The target is precorrin-2 dehydrogenase from Priestia megaterium.

Target sequence: MYTVMLDLKGRSVLVVGGGTIATRRIKGFLQEGAAITVVAPTVSAEINEWEAKGQLRVKRKKVGEEDLLNVFFIVVATNDQAVNKFVKQHIKNDQLVNMASSFSDGNIQIPAQFSRGRLSLAISTDGASPLLTKRIKEDLSSNYDESYTQYTQFLYECRVLIHRLNVSKSRKHELLTEIIDDQYRLSLVKQREFLQQIEKYK

Starting minibinder sequence: GGKNIKLKLQIKKPLSEQSKQLLRDVLAGFEQEARENESGEVDQAFIDRLDAHAAQAMRRAAKSGMPDEEIRNLIWELMDLLARFMAAARQ

Folding the sequences together gives this model.
């Protein structure tokens, strides 16, 4: 299994199913700016609310072959075996498909994951132990806490500014290394002072 | 003794009402820190306490799932507020 990060912004995502599995997957896709279509005879109250806010589209029917066309990413989020079999029979080899009820029937796994601004972490044991995966995610979530949201934005801003400086590559590396430190992660004052220091190199 | 610093928010970036409330809460925290600052000096200990208020606001924003663009704007406003408040505290 090869690990990649998919950019779902503006990409078509079809979610087949309207229950709790589908609801949880949709939360993640909405945060990533995906163009979501849900196909299911019935959907959860939360999915109805998202539709009412214009955040996704719902087709209240059983999935048909026409629903699978021109979709960037297909997520089969139901335990209904007839639905799983139907989708499996009609997907093309070049389509990206996650099958929530069958680890091996799709070609995309959705790992345990979380993000802190520009930091994204994904954890998979490739089906060996969901419990171990959960424990590792919990440990990482604690170690890489919510302070990383603003910190990674700071790091990004600094990278842009430092690359524009008229200094040596060695000096740019030193500046980029300096800010990899908890003194900057934990302090907006220190971040501001560093940004002012960079101004002096112009 | 402590100082009674009055500073009005001058919000320059587009922010939600949630973010504006976070800024008001941070400013209130800064004002309390200045009143409780026995030395009256803007030393590192005082700066660290102001920083803690700003850091807490950023954690709340992150936990609420605030969009990345709004997080960026809130960071900018917090840095500006810190700078303006420290300048007022030094007068």
């Amino acid at each position: 299994m090869y690990t990649v990060m998919l950019d779902l912004k503006g990409r078509s995502v079809l979610v087949v199913g309207g229950g709790t599995i589908a609801t949880r997957r949709i939360k993640g896709f909405l945060q990533e700016g995906a163009a979501i279509t849900v196909v299911a005879p019935t959907v959860s109250a939360e999915i109805n609310e998202w539709e009412a806010k214009g955040q996704l589209r719902v087709k209240r029917k059983k999935v048909g072959e026409e629903d699978l066309l021109n979709v960037f990413f297909i997520v089969v989020a139901t335990n209904d075996q007839a639905v799983n079999k139907f989708v499996k029979q009609h997907i093309k080899n070049d389509q990206l498909v996650n099958m929530a009820s069958s680890f091996s029937d799709g070609n995309i796994q959705i790992p345990a994951q979380f993000s802190r601004g520009r930091l994204s972490l994904a954890i998979s044991t490739d089906g060996a132990s969901p419990l171990l995966t959960k424990r590792i995610k919990e440990d990482l979530s604690s170690n890489y806490d919510e302070s990383y949201t603003q910190y990674t934005q700071f790091l990004y801003e600094c990278r842009v500014l430092i690359h524009r400086l008229n200094v040596s590559k060695s000096r740019k590396h030193e500046l980029l290394t300096e800010i990899i430190d908890d003194q900057y992660r934990l302090s907006l004052v220190k971040q501001r002072e560093f940004l002012q220091q960079i101004e002096k190199y112009k | 003794g402590g100082k009674n610093i009055k500073l009005k928010l001058q919000i320059k970036k587009p922010l939600s009402e949630q973010s504006k409330q976070l800024l008001r809460d941070v400013l209130a925290g800064f004002e309390q820190e200045a009143r409780e600052n026995e030395s009256g000096e803007v030393d590192q200990a005082f700066i660290d306490r102001l920083d803690a208020h700003a850091a807490q606001a950023m954690r709340r924003a992150a936990k609420s799932g605030m969009p990345d663009e709004e997080i960026r704007n809130l960071i900018w406003e917090l840095m500006d507020l810190l700078a303006r408040f420290m300048a007022a505290a030094r007068q």

Nothing here is measured: all structures and outcomes are computed predictions.

## Step 1: R59A

Binder R59, in helix 2, rests against target E146. What does R59A do to complex formation?

Complex formation is predicted to be disfavoured, so the starting design stays. The variant has no reliable placement, perhaps because alanine is too short to reach the target.

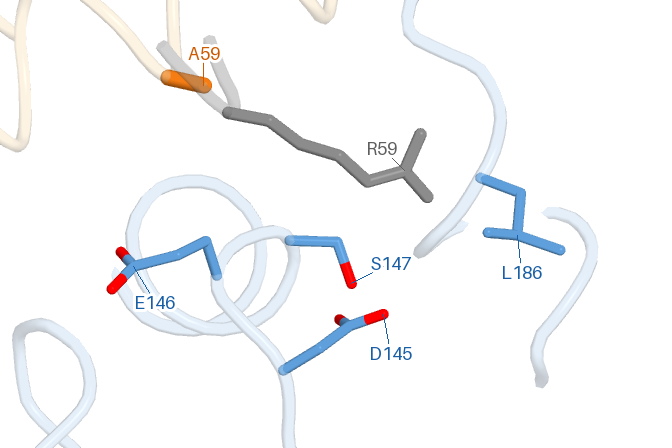
R59A with target D145, E146, S147 and L186; close-ups show old side chains in gray, new ones in orange and target residues in blue. Dashes in these pictures mark polar contacts in a single prediction; only those that persist from model to model count as bonds in the text.

## Step 2: M58L

Binder M58, next door, touches target Q150. How does M58L affect binding?

It impairs predicted binding and is dropped. The modelled complex is too uncertain to show why.

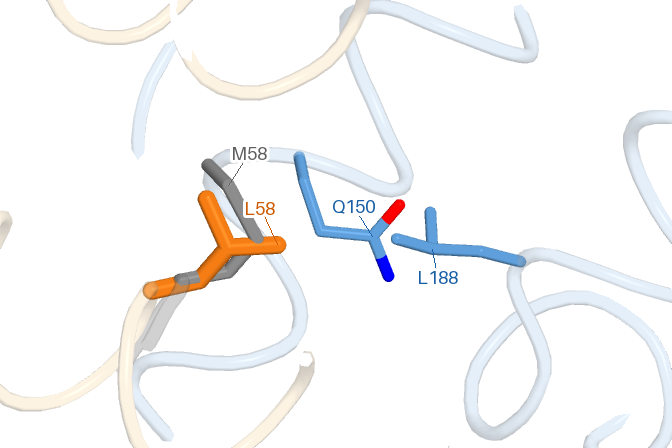
M58L with target Q150 and L188.

## Step 3: D51Y/A62N/M79D

In binder helix 2, D51 hydrogen-bonds to target S187 and the backbone of L188 and V189, while A62 touches target T149. M79, in helix 3, meets target Q191 and L195. Could D51Y/A62N/M79D give a tighter hold?

No, a looser hold is predicted, without a dependable pose. Losing aspartate's hydrogen bonds or putting charge near target L195 could each be responsible.

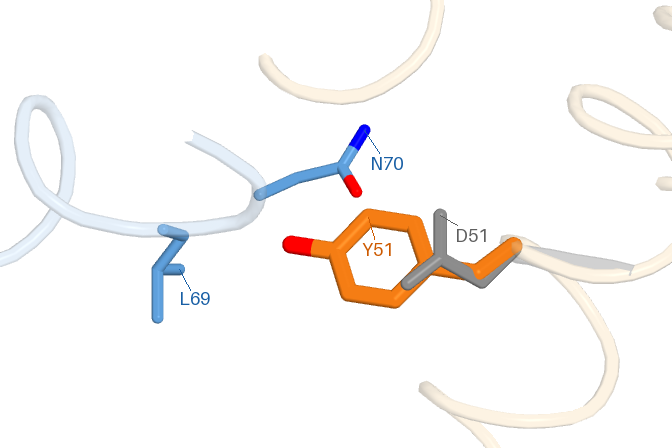
D51Y with target L69 and N70, the old binder overlaid on the new pose.

## Step 4: R59I/I75R/M86I

Binder R59 touches target E146. In helix 3, I75 lies against target Q150 and Q153, and M86 makes no lasting contact. Is R59I/I75R/M86I worth synthesizing for tighter binding?

Likely yes: it is predicted to bind far better and becomes the best design so far. R75 contacts target Q150, F154 and L188, forms a salt bridge with E157 and hydrogen-bonds to Q191. Binder I59 meets target S147, and binder I71 gains target Q150, while I86 stays uninvolved. Arginine's long reach to polar partners plausibly explains the gain, though no edit is tested alone.

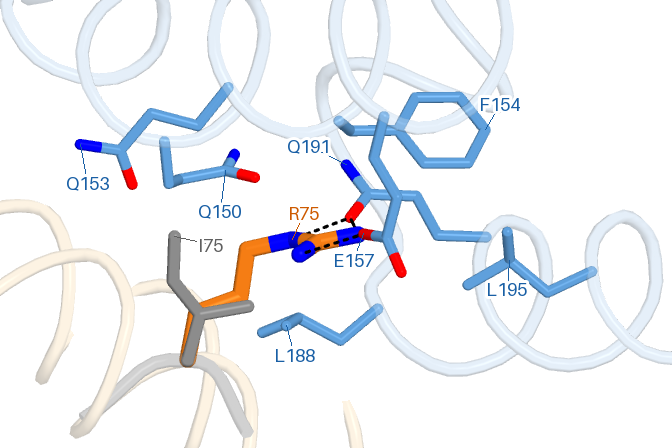
I75R with target Q150, Q153, F154, E157, L188, Q191 and L195.

## Step 5: D51L/A54L/R72L

Binder D51 hydrogen-bonds to target S187 through V189; binder A54 and R72 only graze target L188 and Q153, respectively. Is D51L/A54L/R72L a weaker or stronger partner?

Far weaker, the prediction suggests, with no clear docking position. Leucine cannot supply aspartate's hydrogen bonds, which may be the main cost.

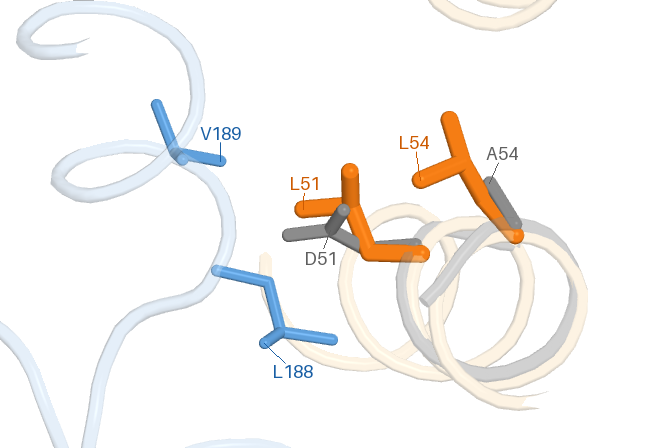
D51L/A54L with target L188 and V189, the old binder overlaid on the new pose.

## Step 6: I71L/R75H/M79L

Along binder helix 3, I71 touches target T149 and Q150, R75 pairs with target E157, and M79 meets target L188, Q191 and R192. What does I71L/R75H/M79L do to complex formation?

It is predicted to be strongly disfavoured. H75 hydrogen-bonds to target E157 and Q191 but forms no salt bridge. L71 only brushes target Q153, L79 loses target Q191, and binder D51 loses some hydrogen bonding. The shorter, mostly neutral histidine may be a poor substitute for arginine.

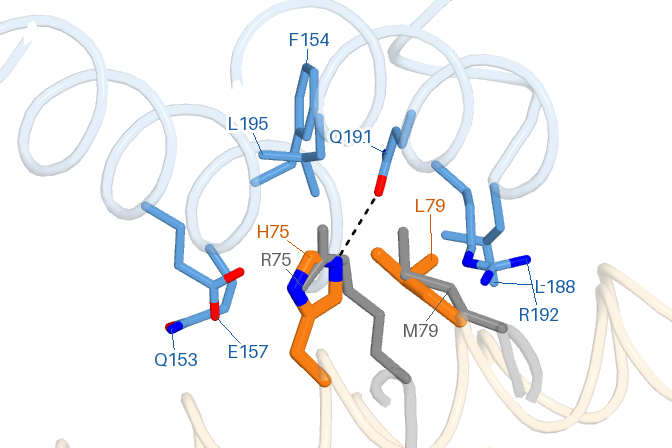
R75H/M79L with target Q153, F154, E157, L188, Q191, R192 and L195.

## Step 7: Q18H/A54G/M58L

Binder Q18, in helix 1, has no regular target partner, A54 grazes target L188, and M58 touches target Q150. How does Q18H/A54G/M58L affect binding?

Essentially no effect is predicted, and the edits are not kept. L58 adds contact with target L188, while H18 and G54 gain nothing and binder D51 loses its bond to the target's V189 backbone. Small gains and losses may cancel.

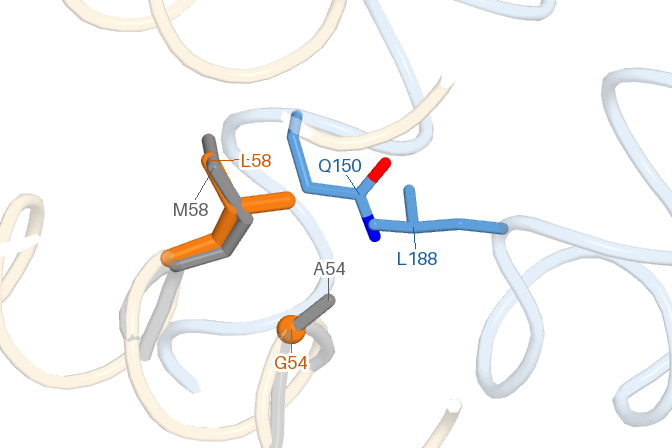
A54G/M58L with target Q150 and L188.

## Step 8: I71Q/R75L

Binder I71 sits against target T149 and Q150, and binder R75 bonds to target E157 and Q191. Could I71Q/R75L tighten the hold?

No, the computed hold is far looser. Q71 touches target Q153, and L75 meets target Q153, F154 and L188 without arginine's polar bonds. New salt bridges from binder K63 and D68 to target E146 and R118 apparently cannot compensate.

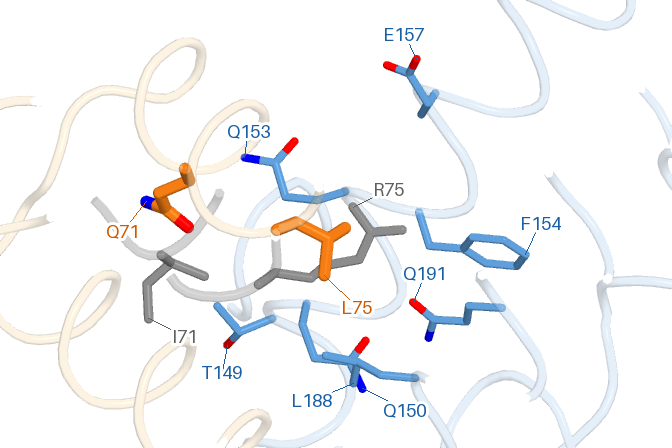
I71Q/R75L with target T149, Q150, Q153, F154, E157, L188 and Q191.

## Step 9: L82F

Binder L82, in helix 3, leans on target V189. Is L82F worth making for tighter binding?

No, it is expected to bind far worse. F82 still touches target V189, but binder D51 loses its bond to that residue's backbone, and binder A83 leaves target R192. The larger ring may shift the helices unfavourably, despite new contacts from binder R72 and W76.

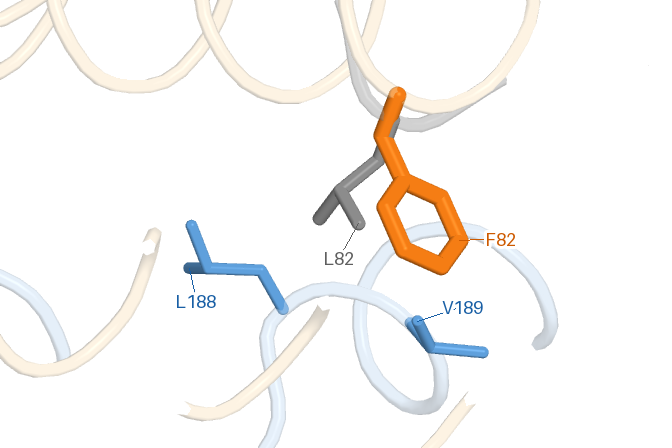
L82F with target L188 and V189.

## Step 10: M58Y/R75H

Binder M58 contacts target Q150, and binder R75 pairs with target E157. Is M58Y/R75H a weaker or stronger partner?

Much weaker, as modelled. Y58 spreads across target T149, Q150 and Q153, and H75 again offers hydrogen bonds without a salt bridge. Binder I47 and D51 lose their packing against target V189. Both tyrosine's bulk and the missing charge could contribute.

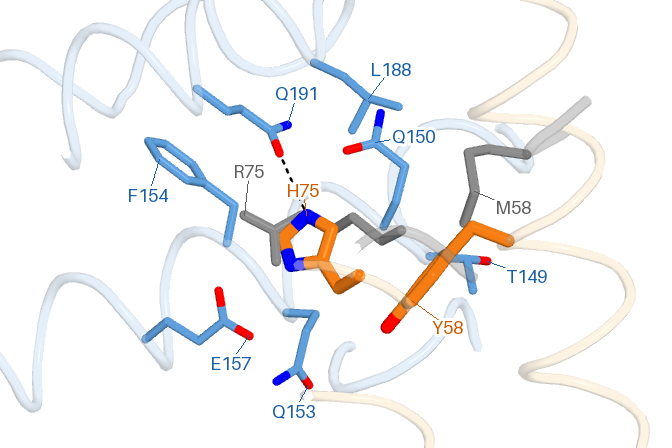
M58Y/R75H with target T149, Q150, Q153, F154, E157, L188 and Q191.

## Step 11: D51W/K63H/R72N

Binder D51 bonds to target S187 through V189, K63 touches target E146, and R72 skims target Q153. What does D51W/K63H/R72N do to complex formation?

It is predicted to be heavily disfavoured, and no trustworthy pose emerges. Tryptophan probably fits poorly where aspartate meets the target backbone, though the other edits may share the blame.

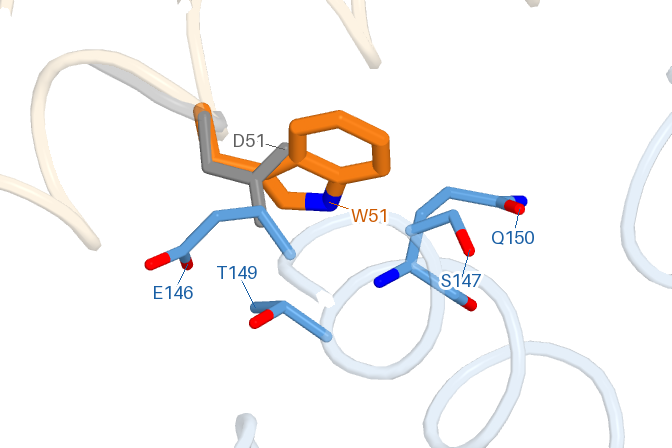
D51W with target E146, S147, T149 and Q150, the old binder overlaid on the new pose.

## Step 12: I47W/D51I/L82I

Binder I47, D51 and L82 all contact target V189. How does I47W/D51I/L82I affect binding?

It greatly impairs predicted binding and leaves the placement uncertain. Reshaping this cluster while removing aspartate's hydrogen bonds is a likely cause.

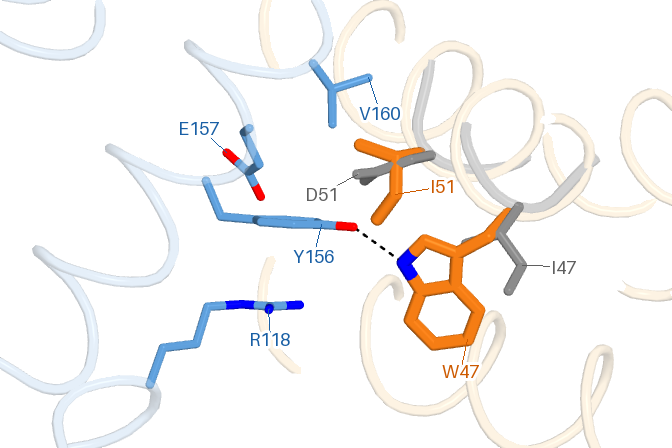
I47W/D51I with target R118, Y156, E157 and V160, the old binder overlaid on the new pose.

## Step 13: R72A

In the best design so far, still that of step 4, binder R72 hardly reaches target Q153. Could R72A give a tighter hold?

Yes, a tighter hold is predicted, and the edit is kept. A72 settles against target Q153, although binder R75 loses contact with target L188. A small, helix-friendly side chain may let the surfaces sit closer.

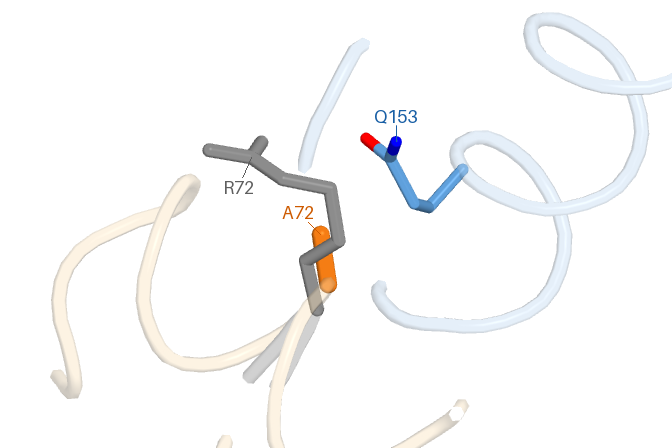
R72A with target Q153.

## Step 14: A55V/M58L

In binder helix 2, A55 just brushes target L186 and M58 touches target Q150. Is A55V/M58L worth synthesizing for tighter binding?

Probably, though the predicted gain is slight; both edits are kept. V55 rests on target L186, and L58 reaches target L188 as well as Q150, suggesting better hydrophobic packing. M58L alone hurts the starting design, so its effect may depend on the surrounding residues.

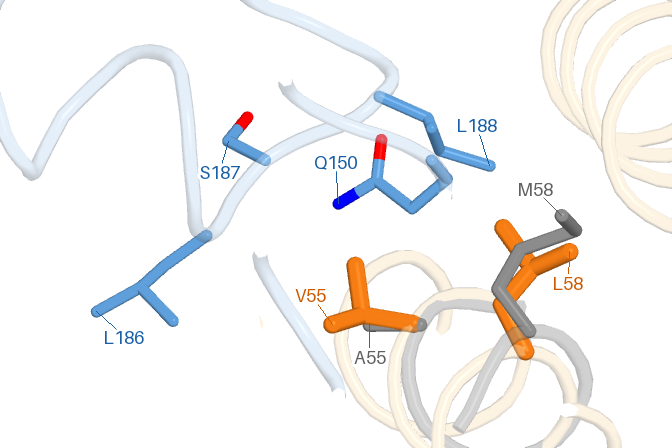
A55V/M58L with target Q150, L186, S187 and L188.

## What the predictions favour

The best design overall carries A55V/M58L/R59I/R72A/I75R/M86I and is predicted to bind far better than the start, with a confidently modelled interface.

Final sequence: GGKNIKLKLQIKKPLSEQSKQLLRDVLAGFEQEARENESGEVDQAFIDRLDAHAVQALIRAAKSGMPDEEIANLRWELMDLLARFIAAARQ

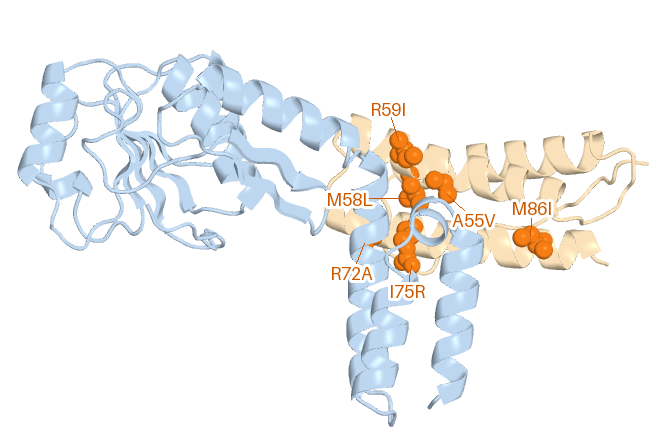
The final complex, with the target pale blue, the binder pale orange and side chains that differ from the start as orange spheres.

The predictions favour two polar anchors on the binder: aspartate at 51, hydrogen-bonding to target S187 and the adjacent backbone, and arginine at 75, reaching target E157 and Q191. Every variant replacing either fares worse, although each also carries other edits.

Around these anchors, they favour medium-sized hydrophobic side chains: binder V55 on target L186, L58 and M79 on target L188, I59 on target E146 and S147, I71 on target T149 and Q150, and L82 on target V189. At binder position 72, facing target Q153, alanine is preferred to arginine.

They argue against trimming binder position 59 to alanine, enlarging 82 to phenylalanine, or trading either anchor's polar bonds for hydrophobic bulk.